An arginine stands on a loop between helices of the target, a charged landmark beside a largely nonpolar surface. The target is an archaeal transcription factor CBF/NF-Y/archaeal histone domain-containing protein, and the binder is an 80-residue, three-helix minibinder. Every structure and binding effect described here is computed, not measured.

Target sequence: MEFSISKMKEVMKARTGKRVSREAAEELSADLESKGQEITASAIEIAERKGRVTVRAEDIREALQK

Starting binder: MSFPEDVENFLNRARNRIRKKFPPGHPDGKDLLDVADYIQELLEEYKNETGSPEKKERIFQTIAISMVILRTQIRIVEAQ

Modelled complex:
């Protein structure tokens, strides 16, 4: 998994200045993985509309704007 | 290991997998390396953002989502 729990805690602590529970970090990791899968589907659809089989950075930026 | 180090390691592995799958100059390989370069650029923005916790969080999330996208695309092309 690209988003280890300890890394999630590190990022959340840096943002809030407070300690973050393991449970909160696990929820964020799951949400990011789920969001990533949703945006992946959208980026692939954008690439296909442009006649491509692979995703480019422009497709990701467009998918994230929606 | 820090989040930036994790991203760098991910990008090294991703680039190696892409280059193993596609010869130099192949359009699909170039597209996927473009995504890896984009993530690298986002990582520099993440490391350089010191003034806005909200912006740093948004950059972090964009990196994380983009990594999932690149990982997924690599898995798809490797399975073909």

The binder's second helix lies along that arginine, target Arg56, while its third crosses the target's helices. Each variant makes substitutions in the running best, initially the starting binder, and they carry forward only where stated.

What happens with Y38I and I69V? The modelled interaction gets much weaker. Binder Tyr38 originally rests against target Ala57, Ile60 and Arg61, and binder Ile69 against target Ile39, Thr40 and Ile60. The variant cannot be placed reliably; shrinking both side chains may leave their shared patch underfilled.

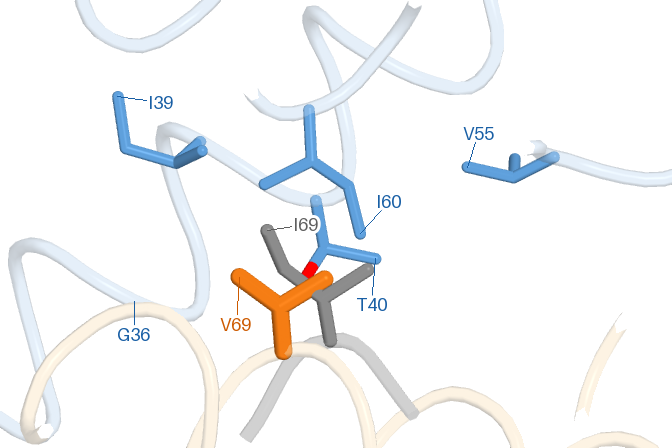
I69V near target Ile39, Thr40 and Ile60, with the old side chain gray, the new one orange and target residues blue. In every panel, a dashed line is a polar contact in that particular model; only those that persist from model to model count as bonds in the text.

How do D28E and Y38Q fare? They weaken the predicted interaction greatly, leaving no dependable pose. Glutamate lengthens the binder side chain beside target Thr54, while glutamine replaces an aromatic ring with a flexible amide. Either could be responsible.

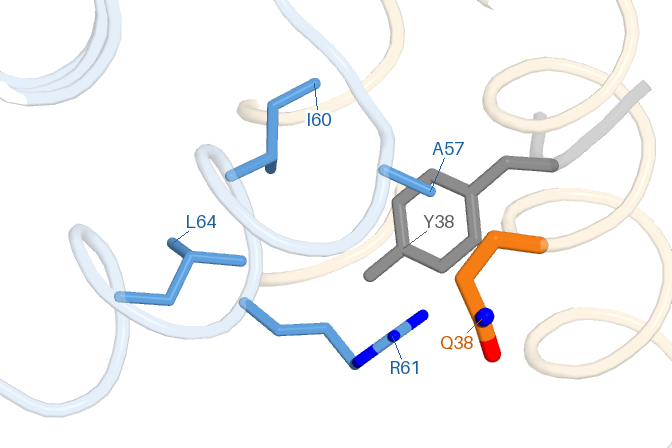
Y38Q beside target Ala57, Ile60, Arg61 and Leu64.

What about Y38F, A64V and I65V together? The modelled interaction is weaker, and its geometry uncertain. Binder position 38 loses its hydroxyl, position 64 grows beside target Phe3, and position 65 shrinks where it met target Lys35, Gly36, Ile39 and Leu64. These effects cannot be separated.

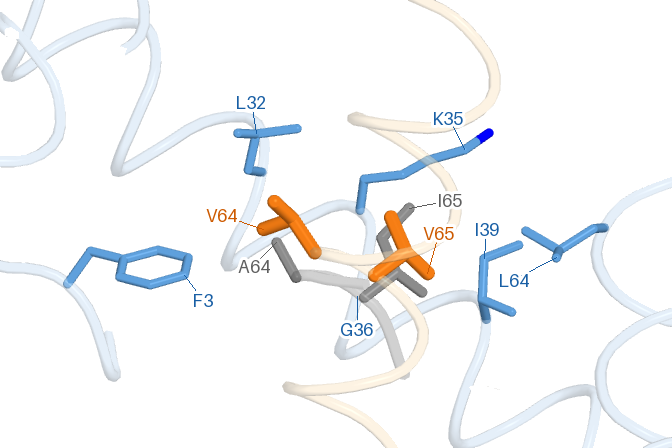
I65V and A64V among target Phe3, Leu32, Lys35 and Ile39.

What does D31Y do alone? It makes the computed interaction much weaker. Binder Asp31 hydrogen-bonds to target Thr54 and forms a salt bridge with target Arg56. No trustworthy pose emerges with tyrosine, probably because a bulky neutral ring cannot replace that charge pairing.

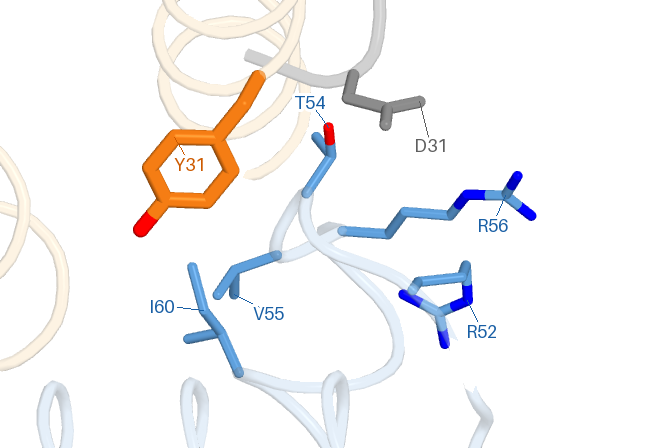
D31Y by target Thr54, Val55 and Arg56.

Does F60N change anything? The modelled interaction weakens. Binder Phe60, on the third helix, lies against target Met8 and Val11. Asparagine's placement is unresolved, but a small polar amide seems a poor partner for these hydrophobic residues.

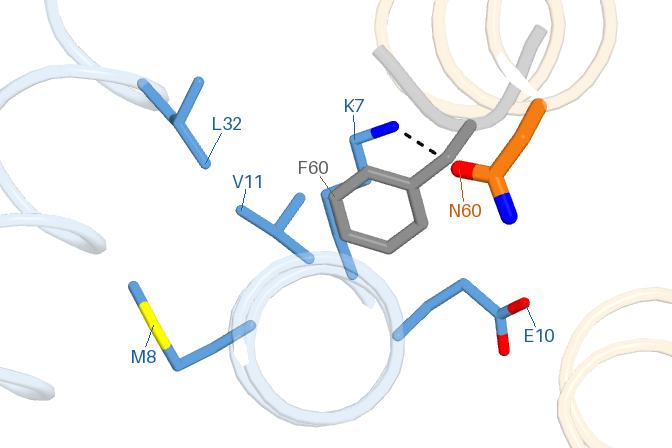
F60N near target Met8, Val11 and Leu32.

Where do D31V and T72L lead? To a far weaker predicted interaction, without a reliable pose. The binder again loses the acid facing target Arg56, a plausible cause, although the larger leucine at its contact with target Thr40 may contribute.

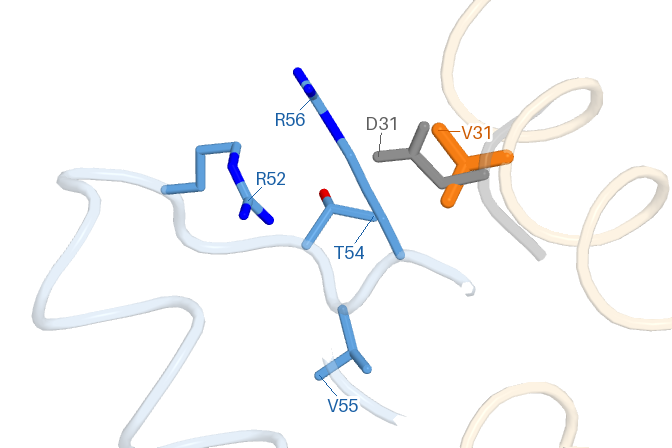
D31V beside target Arg52, Thr54, Val55 and Arg56.

What follows from D28N, D31A and V35P? The modelled interaction gets weaker, and the binder's placement is unclear. Acids facing target Thr54 and Arg56 disappear. Proline, lacking a backbone amide hydrogen, may also distort the second helix where binder Val35 met target Arg56 and Ile60.

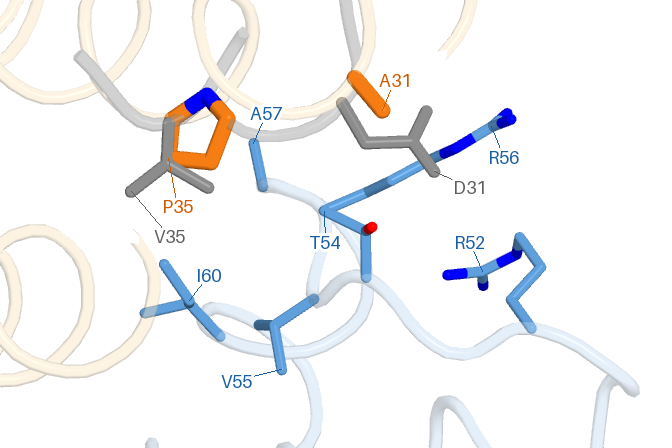
V35P and D31A along target Thr54, Arg56 and Ile60.

How does the binder respond to D34E, P53L and T72V? Its computed interaction weakens. Originally, binder Asp34 hydrogen-bonds to the backbone of target Ala57, binder Pro53 grazes target Arg15, and binder Thr72 touches target Thr40. Without a dependable new pose, the cause stays open.

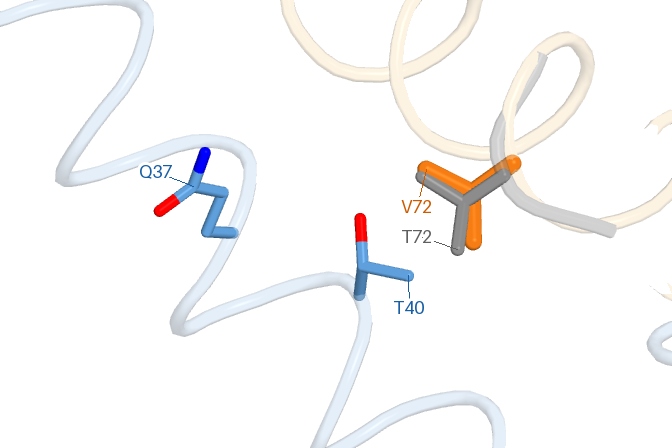
T72V with target Gln37 and Thr40.

What is the effect of E57F? The modelled interaction gets much stronger, and this variant becomes the running best. Binder Glu57 formed a salt bridge with target Arg15; phenylalanine still lies against that arginine and also reaches target Val11 and Leu28. Covering this nonpolar patch appears to be worth more than the charge pair. Binder Ala64 also gains contact with target Leu32.

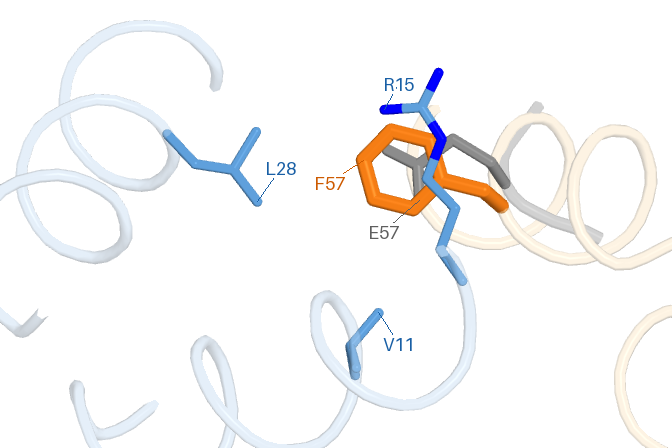
E57F among target Val11, Arg15 and Leu28.

What does A64V do on this background? It weakens the predicted interaction. Valine touches target Phe3 and Leu32, as alanine did, but binder Asp34 loses its hydrogen bond to target Ala57 and binder Phe60 parts from target Leu32. The branched side chain may shift how the binder sits.

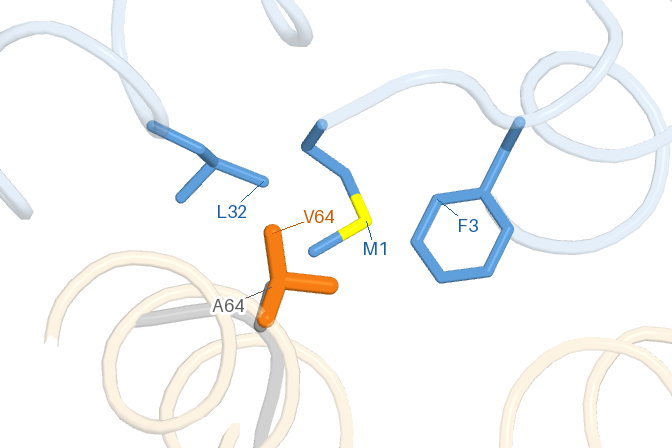
A64V near target Met1, Phe3 and Leu32.

And A64V combined with I69V? The modelled interaction gets stronger, and both substitutions enter the running best. Binder Val64 still meets target Phe3 and Leu32, and binder Val69 keeps isoleucine's partners, target Ile39, Thr40 and Ile60. The hydrogen bond to target Thr54 passes from binder Asp31 to Asp28. Since A64V alone was unfavorable, I69V makes the difference in this setting, perhaps because trimming one part of the helix accommodates bulk at another.

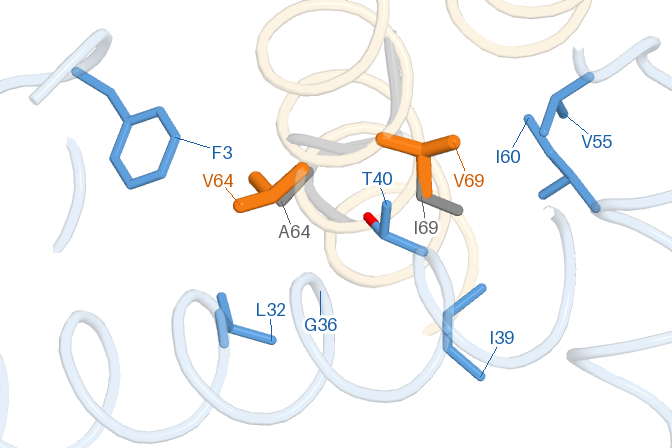
I69V and A64V with target Phe3, Leu32, Ile39, Thr40 and Ile60.

What comes of L32M, D34G and M67G? The computed interaction strengthens, so all three carry forward. Binder Met32 touches target Thr54, as leucine did. The glycines give up the hydrogen bond to target Ala57 and a contact with target Glu2. Meanwhile binder Val7 and Phe10 reach target Phe3, and binder Asp6 hydrogen-bonds to the backbone of target Ser4. A closer fit of the first helix may explain the gain, but no single substitution can be credited.

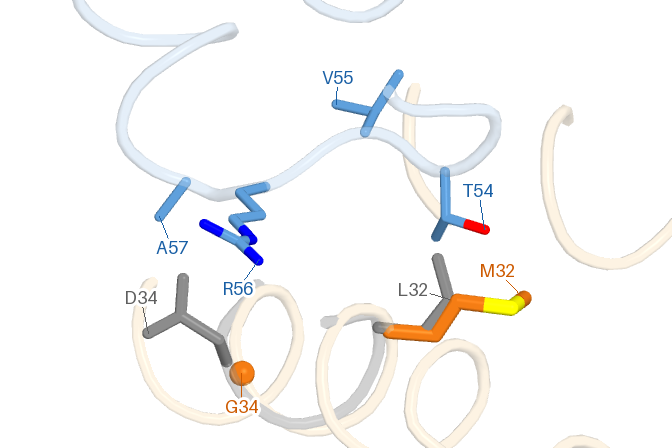
L32M and D34G beside target Thr54, Val55, Arg56 and Ala57.

How do V7F, V68R and I76F compare? The modelled interaction is weaker. Binder Phe7 reaches target Met1 as well as Phe3. Binder Arg68 forms a salt bridge with target Glu33, which valine simply touched, and binder position 76 stays peripheral. Losing the contacts from binder Asp6 to target Ser4 and binder Phe10 to target Phe3 may outweigh these additions.

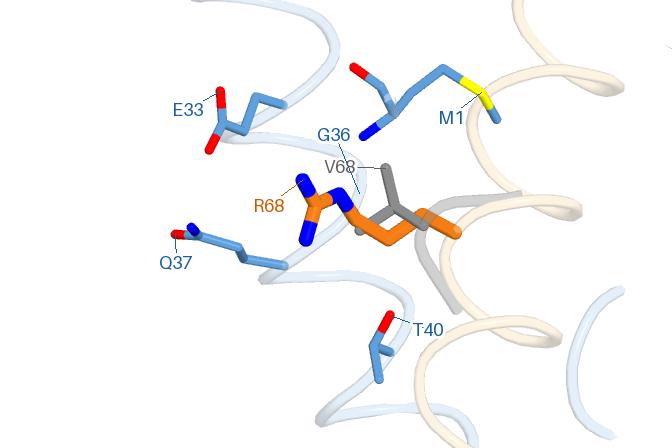
V68R near target Glu33, Gly36 and Gln37.

Do K30N, M32L and Y38W make a difference? The predicted interaction is essentially unchanged, and the running best stands. Binder Trp38 keeps tyrosine's contacts and adds target Ile60, binder Leu32 only brushes the target loop that methionine rested on, and binder position 30 has no lasting contact either way. Small gains and losses may cancel.

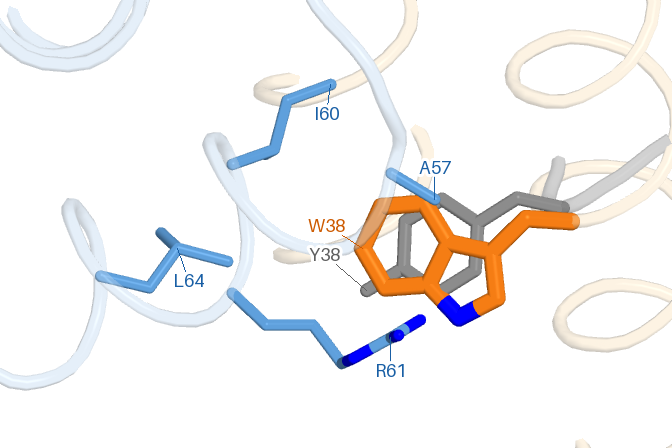
Y38W beside target Ala57, Ile60, Arg61 and Leu64.

What results from M1S, R13W and M32L? A weaker modelled interaction. Binder Ser1 preserves the backbone hydrogen bond to target Lys7, and binder Leu32 still touches target Thr54. Tryptophan, however, removes the salt bridge from binder Arg13 to target Glu2 and finds no steady partner, a likely cost that this variant does not isolate.

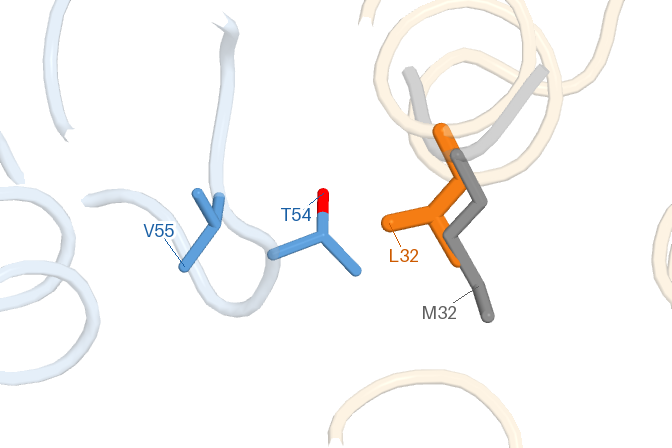
M32L with target Thr54 and Val55.

How do V64Y and T72S turn out? The modelled interaction stays about level, and neither is kept. Binder Tyr64 retains target Phe3 and Leu32, reaches target Met8, and hydrogen-bonds to target Ser29 and the backbone of target Met1. Binder Ser72 touches target Thr40, as threonine did. Binder Phe10 loses target Glu2 and Phe3, possibly offsetting the additions.

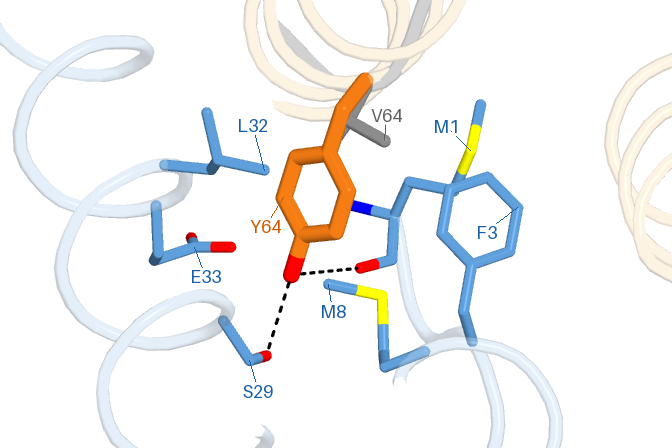
V64Y among target Met1, Phe3, Met8, Ser29 and Leu32.

The best design overall carries L32M, D34G, E57F, A64V, M67G and I69V. Its interface is confidently modelled, and its predicted interaction is much stronger than the starting binder's.

Final binder: MSFPEDVENFLNRARNRIRKKFPPGHPDGKDMLGVADYIQELLEEYKNETGSPEKKFRIFQTIVISGVVLRTQIRIVEAQ

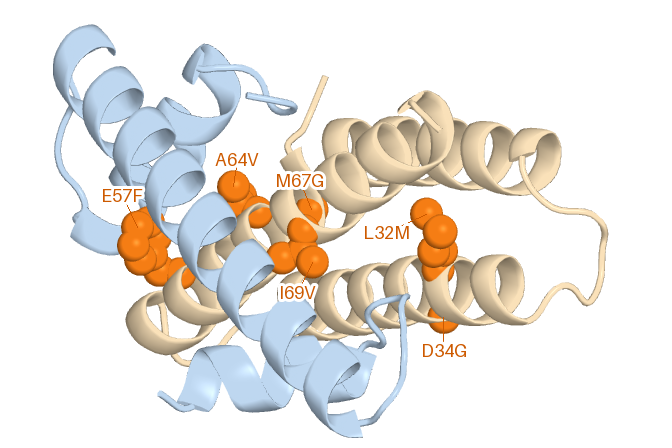
The final complex, with the target pale blue, the binder pale orange and side chains that differ from the start as orange spheres.

For this target, the predictions favor a hydrophobic face on the binder's third helix. That means aromatic rings at positions 57 and 60 over target Met8, Val11 and Leu28, and aliphatic side chains at binder positions 65, 68 and 69 along the target helix from Leu32 to Thr40. Sizes are best judged together: valine at binder position 64 is favored with valine at 69, but not with isoleucine.

On the second helix, they favor aspartate at binder position 31 facing target Arg56, and apparently an aromatic ring at 38 against target Ala57 and Arg61. Near the target's amino terminus, the favored design places binder Val7 and Phe10 on target Phe3, and binder Arg13, Arg71 and Arg75 by target Glu2. The predictions argue against removing the binder's acid at 31 or placing a small polar residue at 60 and, less certainly, against a nonaromatic residue at 38 or proline within the second helix.